The target is the IIA subunit of a bacterial PTS sugar transporter from the Terrabacteria group. The site addressed by this antibody Fv combines a helical stretch rich in lysine and arginine with neighboring loops that bear hydrophobic side chains. All structures and binding outcomes here come from computation, and none has been measured.

Target sequence: MNEILTKDSIILNANITSKDECFNFLVKKAIDLNIATDHDELYKSFWIREKEMSTGFTDGIAIPHAKSSCILRPAIIFIKNNTGIQWESLDGKLVNIIISIIVPQNSENDLHLRLLSKLAKKLMDENFRAQISFSNSVNDIYQELSIVLINT

Starting design: VH: EVQLVESGGGLVQPGRSLRLSCTASGFYFPDADYDWVRQAPGKGLEWVAEIKYEDGELHTEYAESVKGRFTISRDDSKSIVYLQMNSLRTEDTALYYCTRLYFNIGEGYPIAGIDVWGKGTTVTVSS VL: DIQMTQSPSSVSASVGDRVTITCRASQSISSYLNWYQQKPGKAPKLLIYKASLLRSGVPSRFSGSGSGTDFTLTISSLQPEDFASYFCQQFKSGVKTFGGGTKVEME

Structure prediction before any mutation:
Amino acid sequence: MNEILTKDSIILNANITSKDECFNFLVKKAIDLNIATDHDELYKSFWIREKEMSTGFTDGIAIPHAKSSCILRPAIIFIKNNTGIQWESLDGKLVNIIISIIVPQNSENDLHLRLLSKLAKKLMDENFRAQISFSNSVNDIYQELSIVLINT
Amino acid sequence: EVQLVESGGGLVQPGRSLRLSCTASGFYFPDADYDWVRQAPGKGLEWVAEIKYEDGELHTEYAESVKGRFTISRDDSKSIVYLQMNSLRTEDTALYYCTRLYFNIGEGYPIAGIDVWGKGTTVTVSS
Amino acid sequence: DIQMTQSPSSVSASVGDRVTITCRASQSISSYLNWYQQKPGKAPKLLIYKASLLRSGVPSRFSGSGSGTDFTLTISSLQPEDFASYFCQQFKSGVKTFGGGTKVEME
Repeated sequence: MNEILTKDSIILNANITSKDECFNFLVKKAIDLNIATDHDELYKSFWIREKEMSTGFTDGIAIPHAKSSCILRPAIIFIKNNTGIQWESLDGKLVNIIISIIVPQNSENDLHLRLLSKLAKKLMDENFRAQISFSNSVNDIYQELSIVLINT
Repeated sequence: EVQLVESGGGLVQPGRSLRLSCTASGFYFPDADYDWVRQAPGKGLEWVAEIKYEDGELHTEYAESVKGRFTISRDDSKSIVYLQMNSLRTEDTALYYCTRLYFNIGEGYPIAGIDVWGKGTTVTVSS
Repeated sequence: DIQMTQSPSSVSASVGDRVTITCRASQSISSYLNWYQQKPGKAPKLLIYKASLLRSGVPSRFSGSGSGTDFTLTISSLQPEDFASYFCQQFKSGVKTFGGGTKVEME
């Protein structure tokens, strides 16, 4: 069973103050949910990807992602932060919505790239972006993100 | 490596039919959107047709100049996009590109544009 | 269908010149406009998406601006490799129309 998205991985009203703190938060959440097994390895994987090129998107959204052998199953972790975080986004805006994708090293069919592509396509939809930006309901955000996973 | 390879072009008489194929490789075919774009000799680019999934449902769209004559389709099991061209006219003479819309993860943002182009296949409609 | 009117159809310029190309949409397309470069005998390449965002690897001398109906591509200091044809494309609707193109030629 691919439970890539669960309500437990949707975090609202977070108070993260930096990108580095965000990566630590994501790693702790992944370990607490039994998605990953090694704090330092996953944390390093997030930074390796981020140093290649910022994962900051437009309109206050970032999509930090990682692929690692310490990840047990594919997962999406959603964070809605109360304040803006500097993420070096292409539009120069601060980030308050984090949609993180993490996958095992040996995922079939490049699942990592497929999930990122599906999310990116959906993020082109202004109604989708508005729903995830303005909603304060875990259930509503869960339903909107679940559309990304159709045919996965 | 990511590739789109068109085939099936040739010389045909007006009123005849031709089917173009576009074989894709190097990526997960079902996740991408596909278009045909044509370019008449010495002229600009003309978008022809689109095929995509939208929330699990297959959608197609056509330029007005080809609507009713051309049909775009895809076979996900074979990783092929087709363009069936019926009732061909001399003004359909062009180099036909197969194209893909894809998210470029290295840039950290979605690309709502055509990021992969084939080399094209030439269709000549002449008596 | 949304018509895209691109101007000029050609421009003669020298290395170092500033080149400005415009596109006008027949109705508002918000910022759903892409710019492509095509060199002779080659397939087009995406330069700018969503009116103003540079694709990775595109030199910073290229910039895009505009929203609604009026859009501009600017090359701030033309280089030898920039002599090419340039096309805008709207993607607001399912019909993705191109502008007529602008050929940038060596003077």

Numbering runs sequentially along each chain. Binder residues are marked VH or VL, and unmarked residues belong to the target. At the start, VH D31, VH D33 and VH D55 form salt bridges with R114, K118, K121 and K122, while CDR-H3 spreads over M53, F57, L116 and A120. VL meets the target around M124 and E126.

Is the antibody a worse binder after VH Y28D? Yes, it is predicted to bind worse. The tyrosine in CDR-H1 rests against R114, whereas the aspartate mutant cannot be placed reliably on the target. An acid might seem a natural partner for arginine, but a ring's broad surface probably matters more here. The starting design stays.

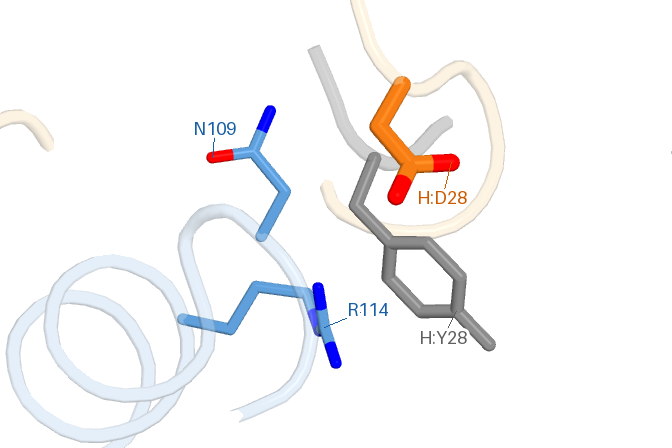
VH Y28D is shown near N109 and R114, with the old side chain gray, the new one orange and target residues blue. Only one of the repeated predictions is pictured each time, with dashes for its possible hydrogen bonds; the discussion ignores those that don't recur across predictions.

Can VH Y109D be regarded as beneficial for engaging the target? Yes, the prediction is a benefit, and the substitution is carried forward. The CDR-H3 tyrosine lay against F57 and L90, while the aspartate has no stable contact. The pose shifts: VH I105 gains F57, I63 and A120, as VH P110 leaves F57 and A120 and VH F103 loses its packing on S117. Removing the ring may let the isoleucine settle into this hydrophobic patch.

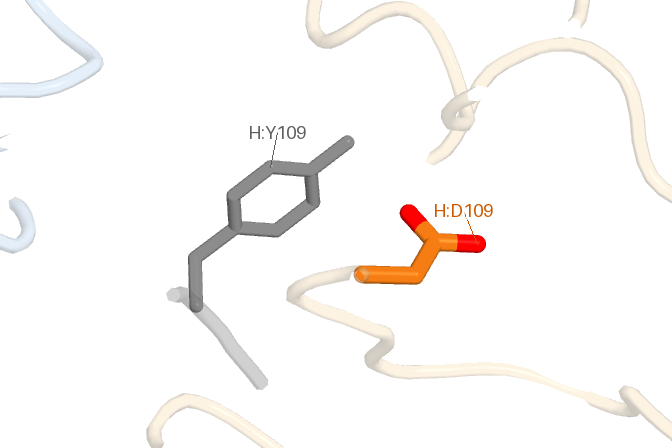
VH Y109D is shown with the old binder laid onto the new pose.

Should VL S30A be considered a gain-of-binding mutant? No, computed binding is about the same as for the best design so far, so serine stays. This CDR-L1 residue loses its hydrogen bond to E126, while VL F91 gains contact with M124. Either the bond is worth little or the new packing offsets it.

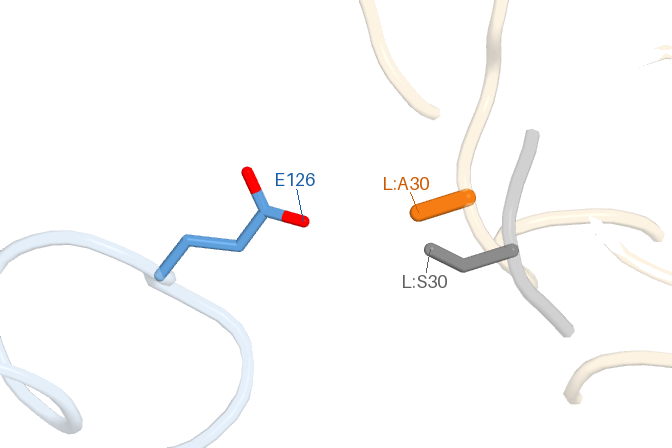
VL S30A is shown beside E126.

Is binding impaired by VH G106Y? Yes, modelled binding is impaired, and glycine is kept. Its backbone in CDR-H3 hydrogen-bonds to R49. Tyrosine instead leans on L113 and L116, the pose moves, and VH I105 loses F57. The added bulk seems to cost the loop its fit.

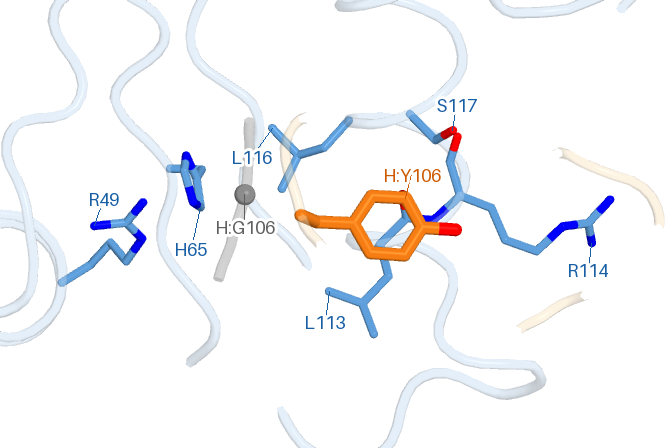
VH G106Y is shown among R49, H65, L113, R114, L116 and S117.

Does VH Y34I leave the antibody a worse binder? No, it is predicted to bind better, and this mutant becomes the best design so far. Neither residue at this CDR-H1 position keeps a contact with the target, and VH Y102 loses its packing against S117. The contacts do not explain the gain.

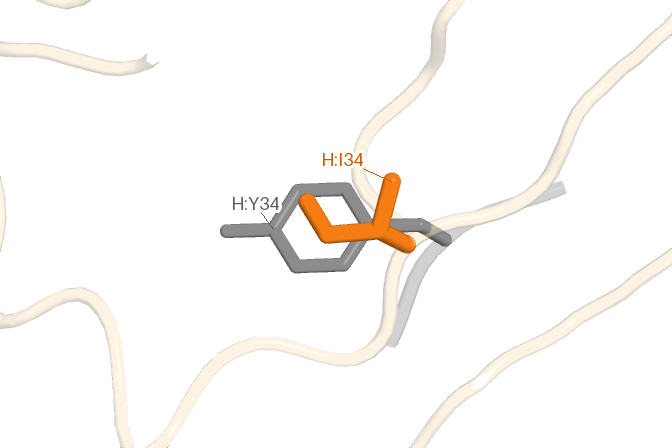
VH Y34I is shown with no target residue close enough to draw.

Can VH N104S be counted as beneficial? No, it is computed to be detrimental and is set aside. Asparagine and serine both only graze A120, so any cause may lie within CDR-H3 itself.

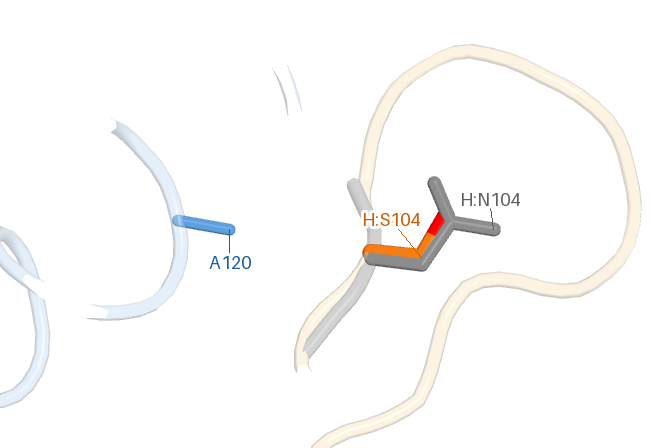
VH N104S is shown beside A120.

Is VH N104S + VH D109T a gain-of-binding mutant? No, it shows a large predicted loss. The serine still grazes A120, and the threonine brushes F57 and T58. In a shifted pose, VH P110 returns to F57, and VH Y28 and VH G108 bond to the backbones of N151 and T58. However, VH F103 loses A120, VH G106 loses R49 and VH E107 loses L113. Since the serine alone costs less, the threonine probably adds harm by repositioning the loop. Neither is adopted.

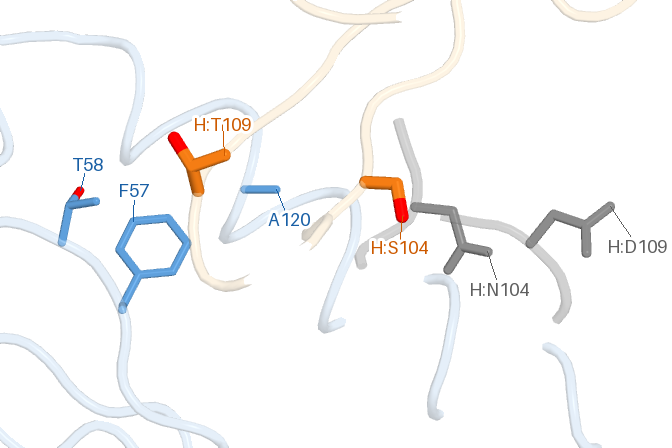
VH N104S + VH D109T is shown near F57, T58 and A120, with the old binder laid onto the new pose.

Does VH F103E impair binding? Yes, severely in the model, so phenylalanine remains. This CDR-H3 residue nestles against A120, K121 and M124, and its backbone bonds to S117. With glutamate, no dependable pose emerges. Despite the nearby lysine, a charge probably suits this largely nonpolar seat poorly.

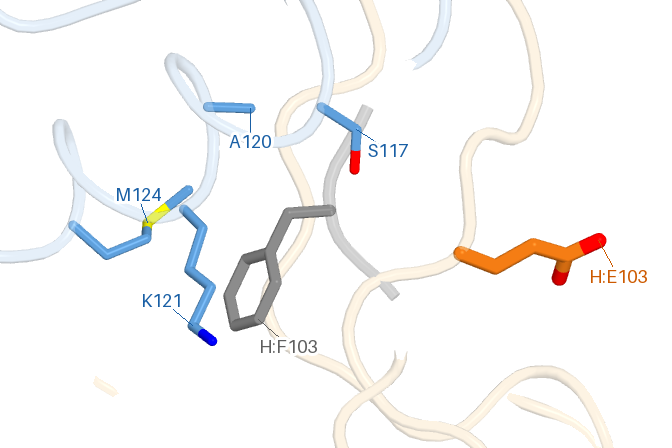
VH F103E is shown laid onto the earlier pose, near S117, A120, K121 and M124.

Is the antibody a worse binder after VH Y28H + VH Y102D? Yes, it is expected to bind far worse, and the pair is dropped. Histidine preserves the packing on R114, while aspartate gives up a light CDR-H3 contact with S117. VL S30 also loses E126, and VL K50 loses M124. Neither substitution is tested alone, so the blame cannot be divided.

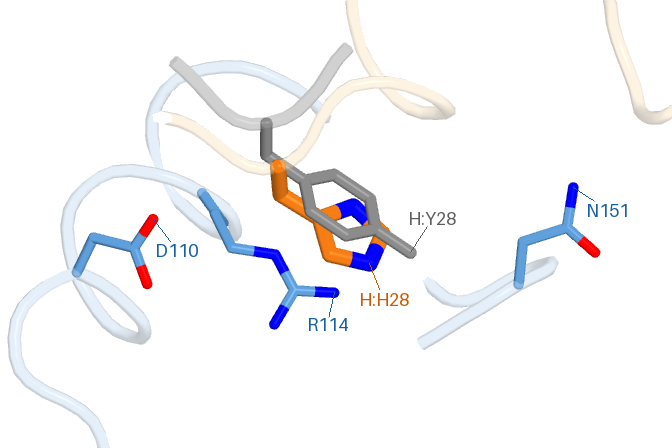
VH Y28H is shown near D110, R114 and N151.

Can VL Y49L be regarded as beneficial? No, it is strongly detrimental in the prediction, and tyrosine stays. This framework residue only skims L90, and leucine holds no contact. Elsewhere, contacts form with N151, S117 and L116, but VH E107 loses L113, VH P110 loses M53 and VL S30 loses E126. Such scattered changes suggest that the tyrosine supports the binding loops.

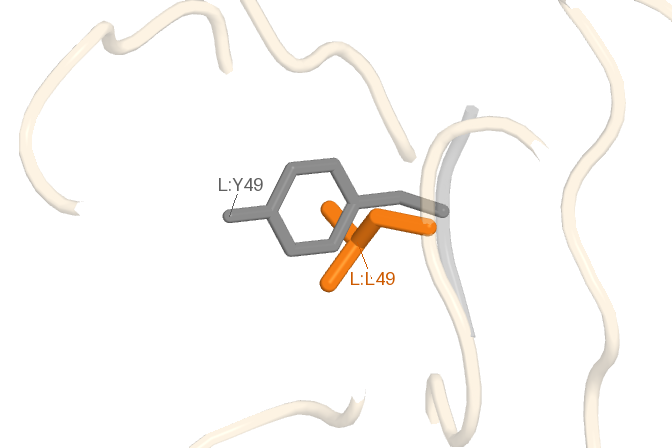
VL Y49L is shown with the old binder laid onto the new pose.

Should VH L101F + VH N104S be considered a gain-of-binding mutant? Yes, it gains predicted binding, and both substitutions are carried forward. Like the leucine before it, VH F101 has no lasting target contact, and the serine lightly touches S117 and A120. VH Y102 regains S117 as VH A112 leaves M124. Serine alone was detrimental on the same background, so the phenylalanine appears responsible, by itself or together with serine, perhaps by bracing CDR-H3.

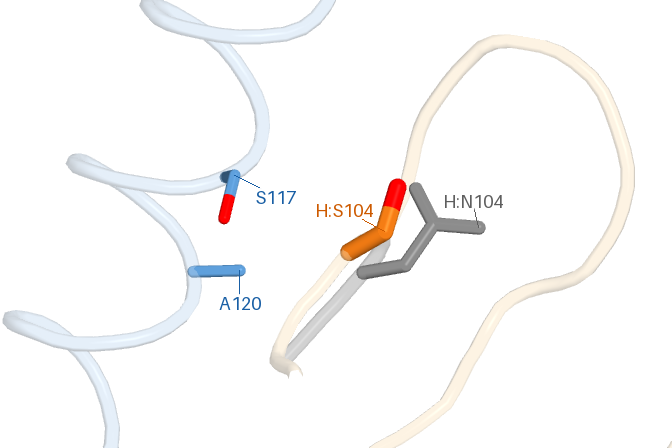
VH N104S is shown beside S117 and A120.

Is binding impaired by VL K50M? Yes, computed binding falls, and lysine is retained. From CDR-L2 it hydrogen-bonds to T58, forms a salt bridge with D59 and lies against M124. Methionine keeps only the M124 contact, and the VL S30 bond to E126 also goes. The charged tip is the likely advantage.

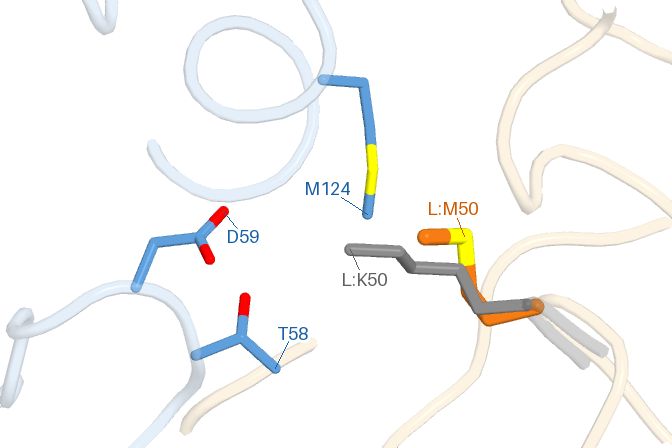
VL K50M is shown with T58, D59 and M124.

Does VH G106Y make a worse binder of the best design so far, which now has further substitutions? Yes, it is predicted to bind far worse, and glycine stays. Here glycine only skirts R49, H65 and L116. Tyrosine again reaches L113 and L116, but VH Y102 loses S117, VH E107 loses H112 and VL S30 loses E126. On both backgrounds, a large side chain seems to displace other contacts.

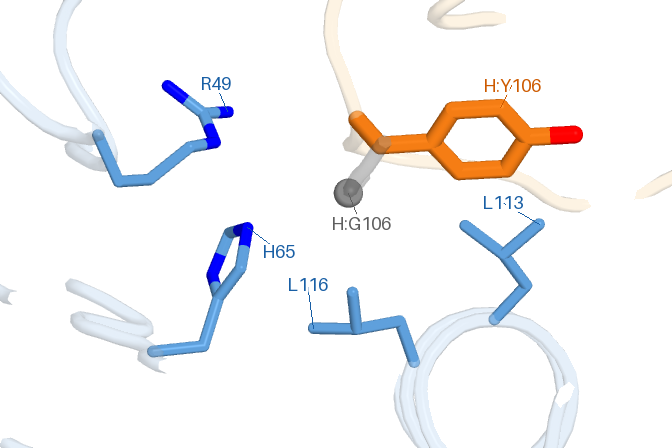
VH G106Y is shown among R49, H65, L113 and L116.

Is VH S104D beneficial for engaging the target? No, it is modelled as highly detrimental and is not kept. Only a faint contact with S117 disappears, which hardly explains so large an effect. Since uncharged serine and asparagine both appear in better designs, a charge beside A120 may be the problem.

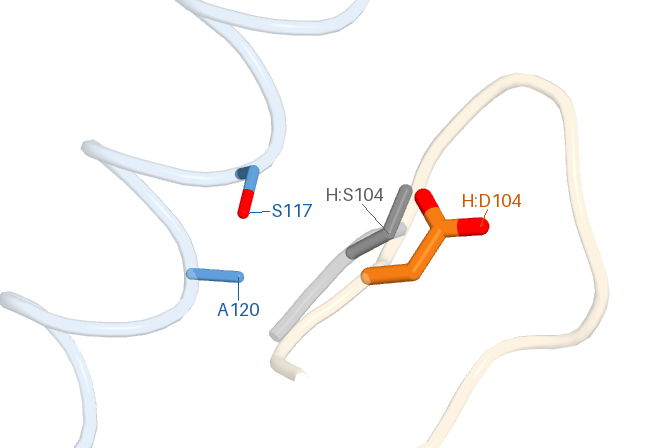
VH S104D is shown beside S117 and A120.

Does VL Y32V count as a gain-of-binding mutant? No, it loses predicted binding, so tyrosine remains. This CDR-L1 residue presses against M124 and E126 and hydrogen-bonds to R129 and the M124 backbone. Valine keeps none of this, presumably because it is short and has no hydroxyl.

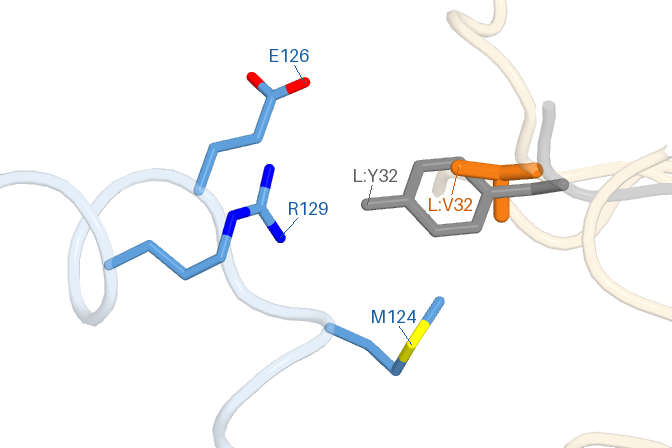
VL Y32V is shown with M124, E126 and R129.

Is binding impaired by VH Y28W + VL Y32E? Yes, the model finds it impaired, and neither is adopted. Tryptophan maintains the R114 contact, but glutamate merely brushes M124, and VH E107 comes near the like-charged E52. Losing the VL tyrosine is a plausible cause, given the valine result, though the tryptophan's own effect is unknown.

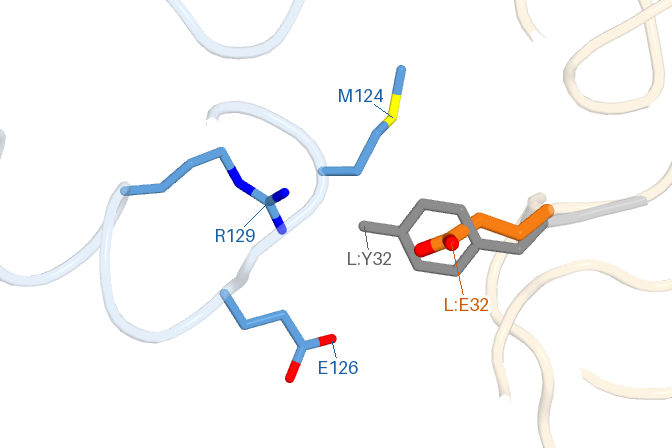
VL Y32E is shown with M124, E126 and R129.

The best design overall carries VH Y34I + VH L101F + VH N104S + VH Y109D. It is predicted to bind far better than the start, with a confidently modelled interface.

Final design: VH: EVQLVESGGGLVQPGRSLRLSCTASGFYFPDADIDWVRQAPGKGLEWVAEIKYEDGELHTEYAESVKGRFTISRDDSKSIVYLQMNSLRTEDTALYYCTRFYFSIGEGDPIAGIDVWGKGTTVTVSS VL: DIQMTQSPSSVSASVGDRVTITCRASQSISSYLNWYQQKPGKAPKLLIYKASLLRSGVPSRFSGSGSGTDFTLTISSLQPEDFASYFCQQFKSGVKTFGGGTKVEME

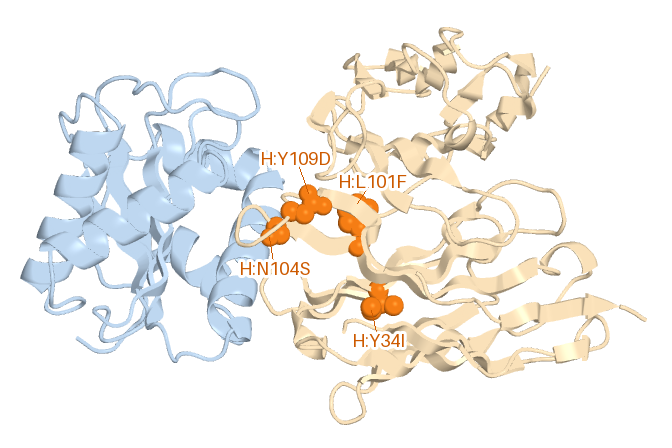
The final complex is shown with the target pale blue, the binder pale orange and the side chains that differ from the start as orange spheres.

What, then, does this target want from a binder? The predictions favor a ring at VH 28 against R114, phenylalanine at VH 103 against A120, K121 and M124, and a hydrophobic VH I105 on F57 and I63. On VL, they favor tyrosine at 32 for M124, E126 and R129, and lysine at 50 for T58 and D59. The favored design also keeps acids at VH 31, 33 and 55 opposite the basic helix, although these, like VH I105, are never varied.

Away from the main contacts, the predictions favor isoleucine at VH 34, aspartate at VH 109, tyrosine at VL 49, and phenylalanine at VH 101 paired with serine at VH 104. They argue against bulk at VH 106 and against acids at VH 28, 103 or 104, however positively charged the nearby helix may be.